# Sequence edits to a minibinder against a clam monooxygenase-like protein

The target is DBH-like monooxygenase protein 1 isoform X1 from Mercenaria mercenaria.

Target sequence: MIRLVLGSFLIISHIYDVEPAPTENYPYSEALASKYMLYWKYNATHITFETHVQALGYTGFGISANGSMFPGDVIIGYVSHHQGYLTDFHTTAHAPPTVDSSQDWTLISFSEDNGSTVLKFSRALHPNDSDDYPIHAGVTHVIWSYSTTDPKSPTDMIYHDATRGSKDIILLTKDPVAVGK

Starting binder: MPYYFRFRFVIGGKTITFEFETDSDDFEELEREMREIFAEWLAKNPDASAEELMQQLIGFIAMLQ

The two are predicted to dock like this:
């Protein structure tokens, strides 16, 4: 049969039927976990991420500092009642964050569809002279999490359903031309 | 060795920023401290959505492990 491809089409069709396509043709992607896909693109100043998590609870994503026990710059996002939410958490060691160094993650779009949560968000790449946790060419320490269900009360079993991990990813293959700060 | 935290979240269209520090490297103690701070804030803000706040706080706490 010339069309051994028919089996391949079925597999591809099954994949498309289960997981929503990314909202853009992203040049880069990485599976952070079996149920967590990451897509991204960047320009000279900003990086845009799109997360696809096959669960309807919260989605966590962040950049960890070199060897720090704490995450450097983290978001927790979710969709509830047709609204998207993104909370950022900034941590430093040995010194308080500077007043002007607030890293603003911007939620661009959000949806829940077919058992998945899709979030699109961005932040500045930032040069290394004024902000914590710039993103450079080479390995970036990415941390991630998600929960399989939304909590129903503050005492719900949220962390029993939570999955988390880390992955070293090359987000930028080259440093773009610095915009400066 | 102190650790400094800045949490910034939006509830009901308002940006809420929390900043605190701890000398603790004990994650159980840090989790307890954070839960106390936010429980006190929720008690003072009865119109705030506790569900929305707690979903993201618990997600962050889980990542601390």
């Amino acid at each position: 049969m010339i069309r051994l491809v028919l089996g391949s089409f079925l597999i591809i069709s099954h994949i498309y039927d289960v997981e929503p396509a990314p909202t853009e043709n992203y040049p880069y992607s990485e599976a952070l976990a079996s149920k967590y896909m990451l897509y991204w693109k960047y320009n000279a100043t900003h990086i845009t991420f799109e997360t696809h998590v096959q669960a309807l609870g919260y989605t966590g994503f962040g950049i960890s500092a070199n060897g720090s026990m704490f995450p450097g710059d983290v978001i927790i996002g979710y969709v509830s009642h047709h609204q998207g939410y993104l909370t950022d958490f900034h941590t430093t060691a040995h010194a308080p964050p500077t007043v002007d160094s607030s890293q603003d993650w911007t939620l661009i779009s959000f949806s829940e569809d077919n058992g998945s949560t899709v979030l699109k968000f961005s932040r500045a790449l930032h040069p290394n002279d004024s902000d914590d946790y710039p993103i450079h060419a080479g390995v970036t320490h990415v941390i991630w999490s998600y929960s399989t269900t939304d909590p129903k009360s503050p005492t719900d079993m949220i962390y029993h359903d939570a999955t988390r991990g880390s992955k070293d990813i090359i987000l930028l293959t080259k440093d773009p031309v610095a915009v400066g700060k | 060795m102190p650790y400094y935290f800045r949490f910034r979240f939006v509830i009901g269209g308002k940006t809420i920023t929390f900043e605190f520090e701890t000398d603790s490297d004990d994650f159980e103690e840090l989790e307890r401290e954070m839960r106390e701070i936010f429980a006190e804030w929720l008690a003072k803000n009865p119109d705030a959505s506790a569900e929305e706040l707690m979903q993201q706080l618990i997600g962050f706490i889980a990542m601390l492990q």

All structures and binding effects described here are computed predictions, and none is an experimental measurement.

1. The binder edit F27A is probably indistinguishable from its parent, the starting design, in predicted binding. Position 27 lies in the binder's first helix, and neither phenylalanine nor alanine keeps a steady contact with the target, which may explain why the ring is dispensable. The edit is not carried forward.

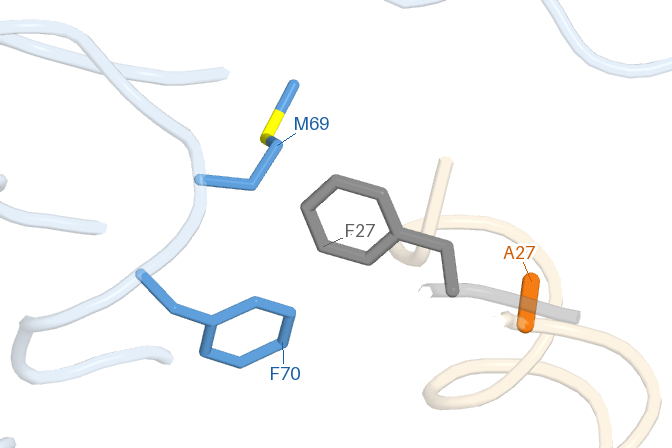
The F27A edit near target M69 and F70, with the old side chain in gray, the new one in orange and target residues in blue. Throughout, dashed lines are the polar contacts of just the one model drawn; the discussion ignores those that don't recur across predictions.

2. For Y4L, F60T and A62D together, the predicted verdict is strongly unfavorable. In the parent, Y4 on the first strand makes a backbone hydrogen bond with target T92 and lies against H94, A95, P96 and P97. In the second helix, F60 meets target F89, while A62 grazes target Y58, A162 and R164. The candidate cannot be placed reliably on the target. Lost aromatic surface and added polarity are both plausible causes, and the parent stays.

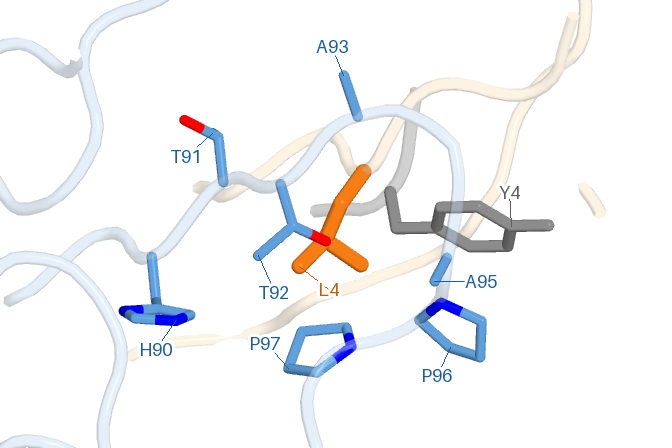
Y4L overlaid on the parent's pose, with target T92, A95, P96 and P97.

3. If F60D is made alone, the binder is expected to bind worse. The phenylalanine that rests on target F89 becomes a small, charged residue, and no dependable binding mode emerges. A carboxylate is costly to remove from water, so it probably suits this hydrophobic spot poorly. The edit is dropped.

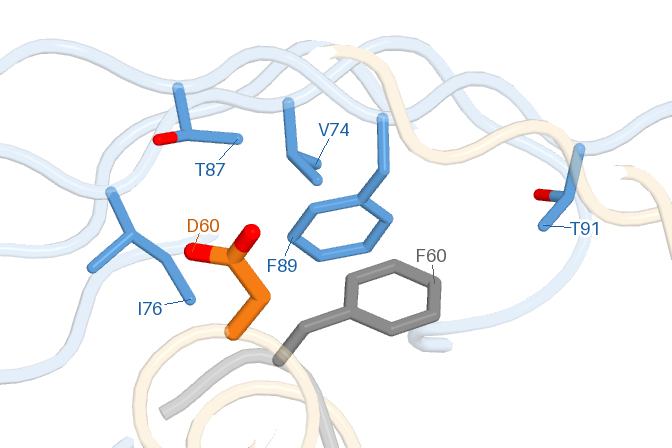
F60D with target V74, I76, T87, F89 and T91.

4. With R8P, Q56R and A62P, predicted binding weakens sharply. The parent's R8 pairs its backbone with target D88 and forms salt bridges to D88 and D104, while Q56 touches target Y78 and hydrogen-bonds to T87. The candidate's placement is uncertain. Proline lacks a backbone amide hydrogen, so it could disrupt both the strand pairing at position 8 and the helix at 62, though neither effect is isolated. The parent is retained.

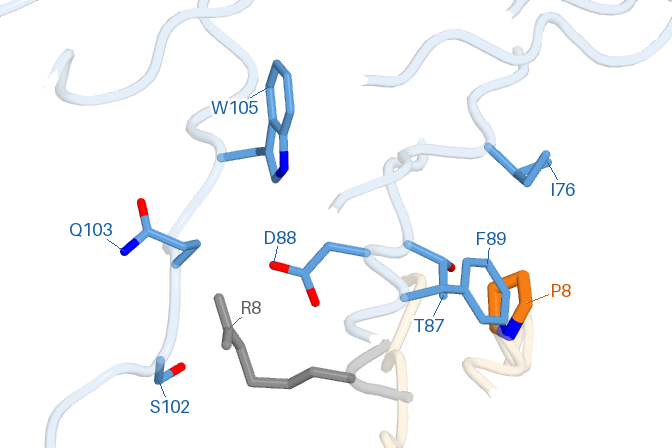
R8P overlaid on the parent's pose, with target T87, D88, F89 and W105.

5. R8Y with L53Q is predicted to be much weaker than the parent. Tyrosine cannot reproduce the salt bridges from R8 to target D88 and D104. L53, in the second helix, has no steady target contact, so any effect of glutamine there may act through the binder's own fold. The complex is too uncertain to separate these possibilities, and neither edit is kept.

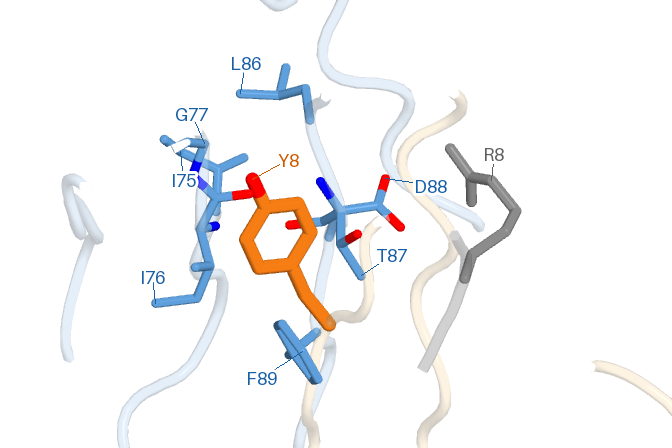
R8Y overlaid on the parent's pose, with target L86, T87, D88 and F89.

6. The candidate with L53A, G59M and A62L is predicted to bind more tightly than the parent. All three edits lie in the second helix, and position 53 remains out of contact. Where G59 only brushed target Y58 and I76, M59 lies against both and reaches Y78 and P151. L62 turns a glancing contact into packing with target Y58, P151 and M157. Binder Q56 gains a hydrogen bond to target Y78 and binder I58 meets P154, although binder M63 loses I143 and W144. The larger side chains plausibly fill empty hydrophobic space, but the credit belongs to the set, which becomes the parent.

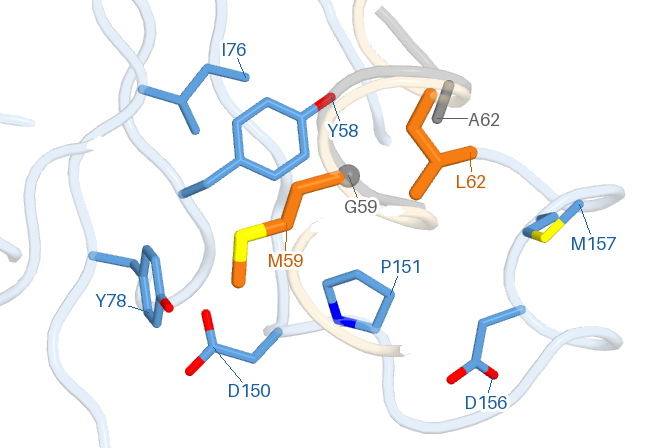
A62L and G59M, with the old binder overlaid on the new pose, beside target Y58, I76, Y78, P151 and M157.

7. Looking at Y4F and F7L, the predicted verdict is favorable. F4 keeps the backbone bond to target T92 and the contacts with H94 through P97, suggesting that this proline-rich loop needs no hydroxyl on the ring. L7, further along the strand, touches target F89 as F7 did, and binder Y3 picks up T91. These nearly unchanged contacts do little to explain the gain. Both edits are carried forward.

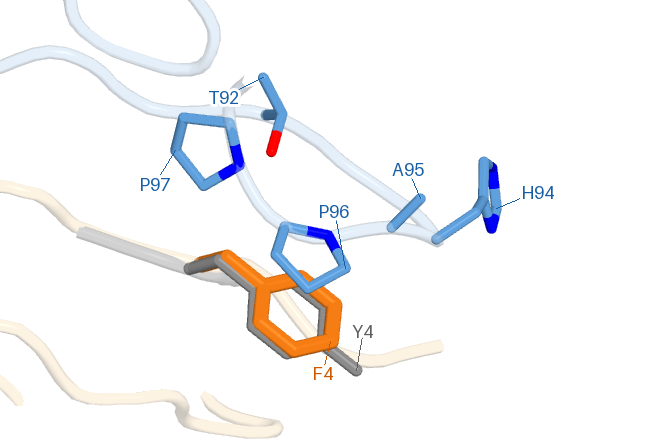
Y4F with target T92, H94, A95, P96 and P97.

8. If L7M, Q56N and L64Q are made, the binder is expected to bind far worse. In the parent, L7 contacts target F89, Q56 hydrogen-bonds to Y78, and L64, at the end of the second helix, sits lightly by M69, F70, F89 and R164. No trustworthy pose is obtained. Asparagine may be too short for the hydrogen bond, and glutamine may be too polar for its mostly hydrophobic neighbors. The parent stands.

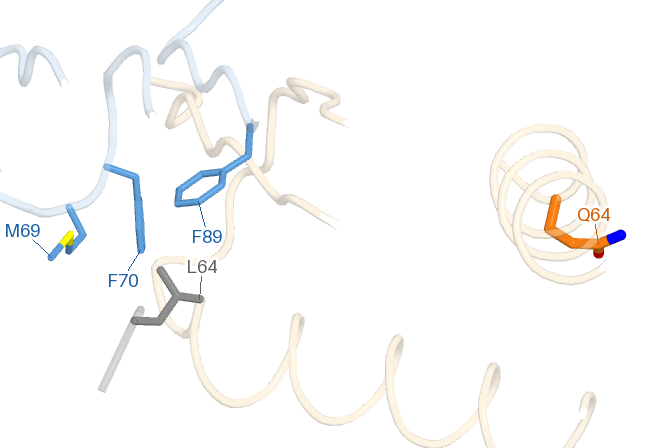
L64Q overlaid on the parent's pose, with target M69, F70 and F89.

9. With F5L, S24N and Q56A, modelled binding falls steeply. L5 contacts target F89 in place of the F70 and T91 that F5 covered, and loop residue 24 loses its faint contact with F70. A56 touches target T87 but cannot hydrogen-bond to Y78. Binder Y3 also loses target T91, and M59 loses P151. The ring at 5 and the amide at 56 may both matter, and the candidate is set aside.

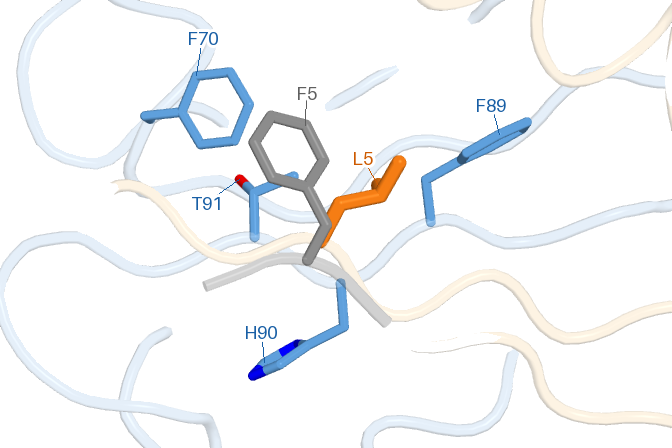
F5L with target F70, F89, H90 and T91.

10. Against the parent, I16V with F60V is predicted to be weaker. Position 16, on the second strand, has no steady target contact in either form. V60 touches target I76 instead of F89, and binder M63 also loses F89, while L64 gains it and Q56 settles against Y78. Poorer coverage of F89 or altered packing within the binder could be responsible. The pair is not adopted.

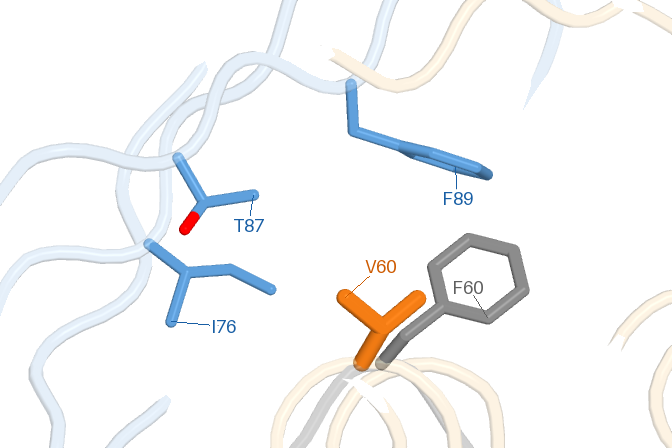
F60V with target I76, T87 and F89.

11. F5H, F60V and M63F together are modelled as tighter than the parent. H5 trades target F70 for F89 and adds a hydrogen bond to T91, which it still touches. V60 again meets I76. F63 keeps methionine's contacts with target G60, M69, V74, I76 and S145 and adds F61, I143 and W144, while giving up F89 and Y58, including a backbone hydrogen bond to the latter. Binder L30 and L64 now reach F89, and R6 loses P97 and its hydrogen bond to T98. The ring at 63 plausibly fills the hollow over target G60, a residue with no side chain. Since F60V also appears in candidate 10, its value may depend on its companions. All three edits enter the parent.

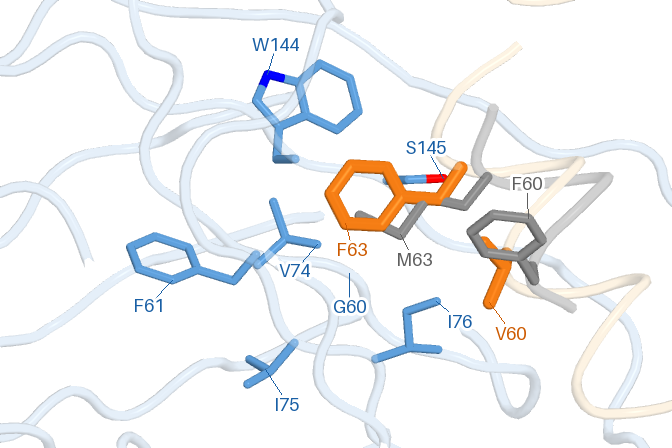
M63F and F60V with target G60, F61, V74, I76, W144 and S145.

12. For F4M, E51D and V60A, the computed verdict is unfavorable. M4 preserves the backbone bond to target T92 and the contact with P97 but loses H94, A95 and P96, suggesting that a flexible chain covers this loop less well than a flat ring. A60 hardly reaches target I76, and position 51 in the second helix makes no steady contact before or after. Either loss of packing could count, and the parent is unchanged.

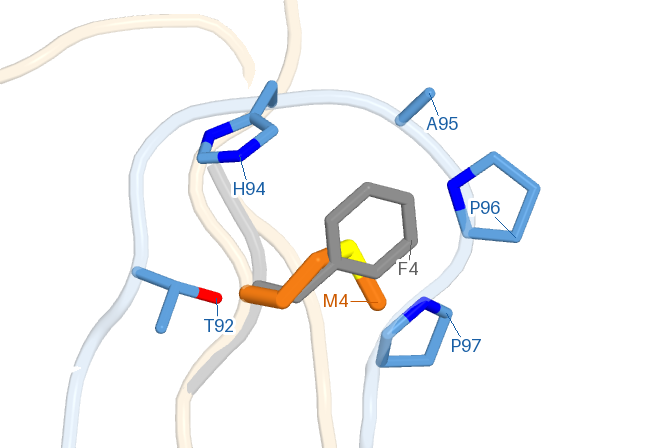
F4M with target T92, H94, A95, P96 and P97.

13. If R8H, S49L and V60A are made, binding is expected to be worse. H8 keeps the backbone bond to target D88 and touches Q103, but the salt bridges to D88 and D104 disappear, consistent with a shorter, mostly neutral side chain. A60 again recedes from I76, and loop position 49 stays clear of the target. Binder R6 regains target P97 and T98 and L64 meets F70, whereas L30 loses F89, F63 loses F61 and Q56 loses its bond to T87. None of the edits is kept.

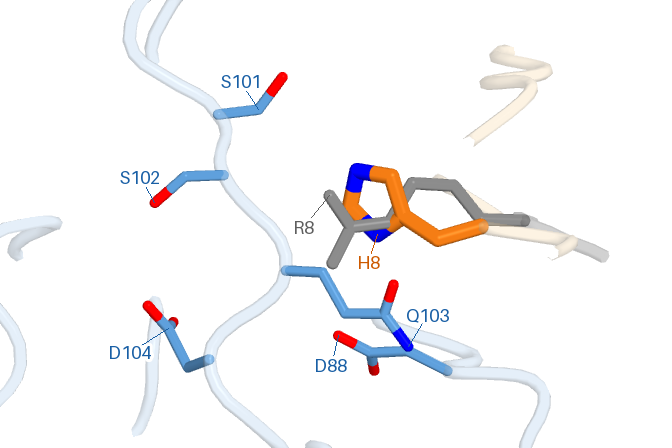
R8H with target D88, Q103 and D104.

14. With L7K, E51F and Q65E, predicted binding weakens greatly. The parent's L7 lies on target F89, E51 has no steady partner, and the terminal Q65 hydrogen-bonds through its backbone to target R164. The candidate has no well-defined placement. Glutamate might seem a good match for R164, but any benefit could be outweighed by putting a charged lysine against F89. The parent remains.

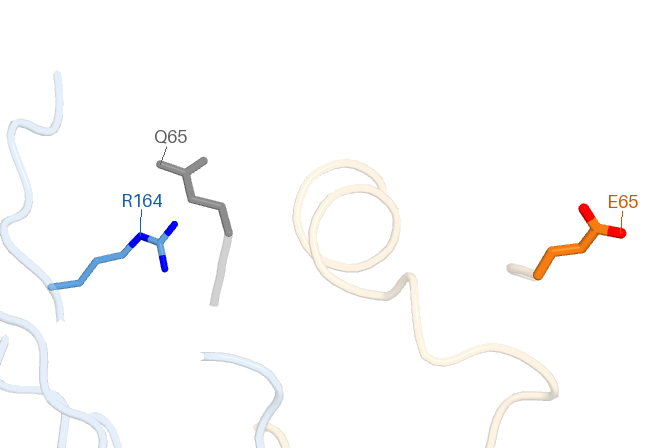
Q65E overlaid on the parent's pose, with target R164.

15. H5E with L7Y is predicted to be far weaker than the parent. Both positions face target F89 from the first strand, and H5 also hydrogen-bonds to T91. The new contacts cannot be read with confidence. Glutamate may bury a charge, and tyrosine may introduce an unpaired hydroxyl. Size alone is a less likely problem at 7, which earlier held phenylalanine. Both edits are discarded.

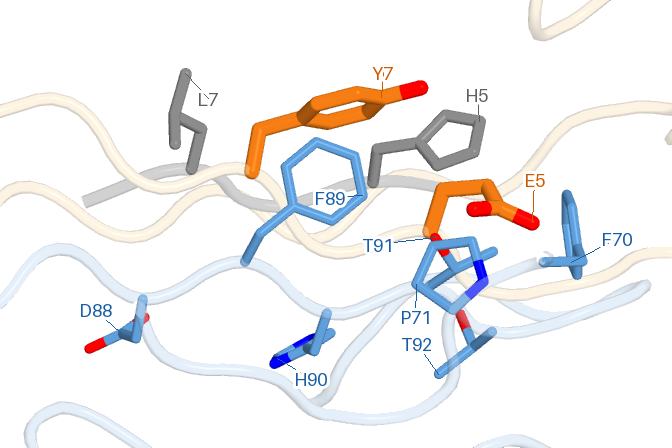
H5E and L7Y overlaid on the parent's pose, with target F70, F89, H90 and T91.

16. I11V, G12D and L64M together are computed to be much looser than the parent. I11 on the first strand and G12 in the following loop have no steady target contact, whereas L64 touches target F89. The candidate's position on the target is unresolved. Glycine often permits turn geometries that other residues resist, so G12D could disturb the fold. The set is dropped.

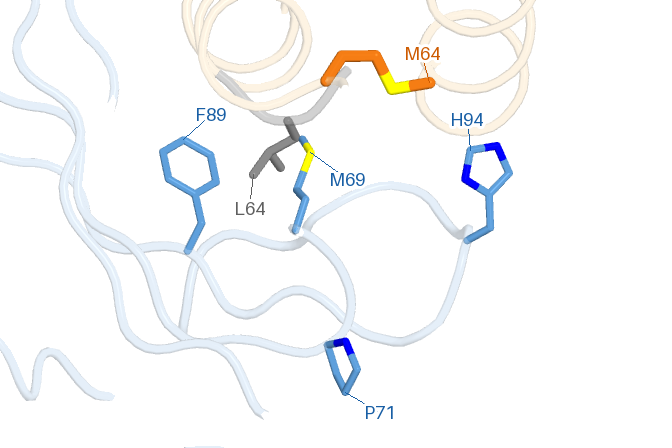
L64M overlaid on the parent's pose, with target M69, P71, F89 and H94.

17. Looking at L64M alone, the predicted verdict is unfavorable. Methionine keeps target F89 and adds M69 and F70, so contacts do not explain the decline, though ordering a more flexible side chain may carry a cost. The loss is milder than in candidate 16, suggesting that the edits at 11 and 12 contribute there. Leucine stays.

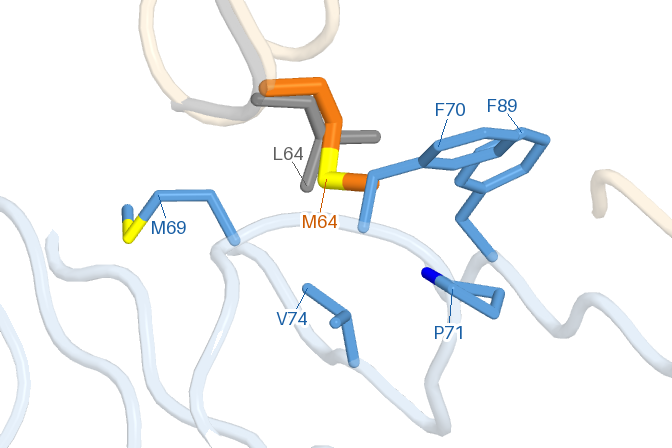
L64M with target M69, F70, P71, V74 and F89.

18. If P2T is made, the binder is expected to bind better. Threonine, in the N-terminal loop, makes a backbone hydrogen bond to target H94 just as proline did, so the contacts offer no explanation. Releasing proline's backbone constraint may ease entry into the first strand. The edit is kept.

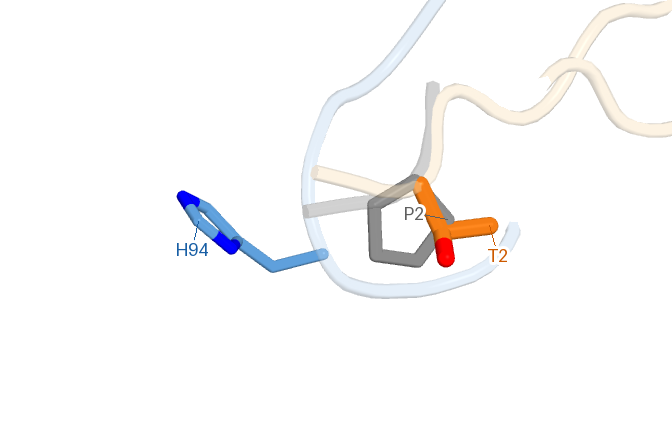
P2T with target H94.

Candidate 18 is the best design overall and is predicted to bind far better than the start, with a confidently modelled interface. It carries P2T, Y4F, F5H, F7L, L53A, G59M, F60V, A62L and M63F.

Final binder: MTYFHRLRFVIGGKTITFEFETDSDDFEELEREMREIFAEWLAKNPDASAEEAMQQLIMVILFLQ

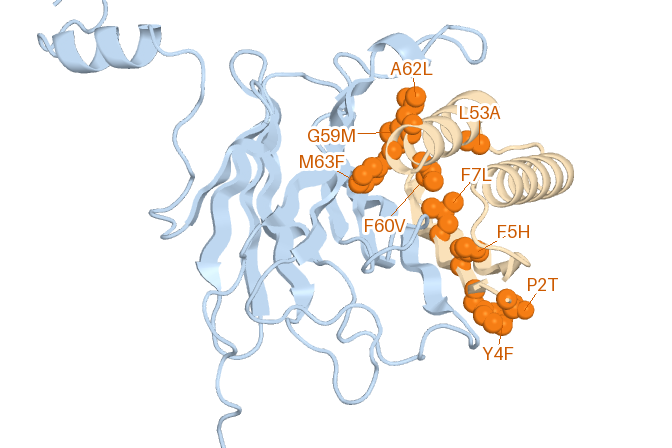
The whole final complex, with the target in pale blue, the binder in pale orange and side chains that differ from the start as orange spheres.

The predictions favor a binder whose first strand pairs with the target backbone at D88, H90 and T92, with threonine at binder position 2 meeting H94. Along that strand, they favor phenylalanine at 4 against the target's proline-rich loop, histidine at 5 to hydrogen-bond with T91, and leucine at 7 against F89. Arginine at 8 supplies salt bridges to target D88 and D104, joined in the final model by binder R6.

On the second helix, the favored arrangement has glutamine at 56 bonding to target Y78 and T87, methionine at 59 and leucine at 62 around target Y58, and phenylalanine at 63 over target G60, among V74, I76 and W144. Valine at 60, in that setting, and leucine at 64 complete the hydrophobic face. Most of these preferences come from combined edits and are not individually established.

The clearest things to avoid are aspartate at 60 and methionine at 64, each predicted to weaken binding alone. With less certainty, the predictions also disfavor charges at 5 and 7, alanine at 60, proline within the paired strand or the helix, and loss of the ring at 4, the arginine at 8 or the glutamine at 56.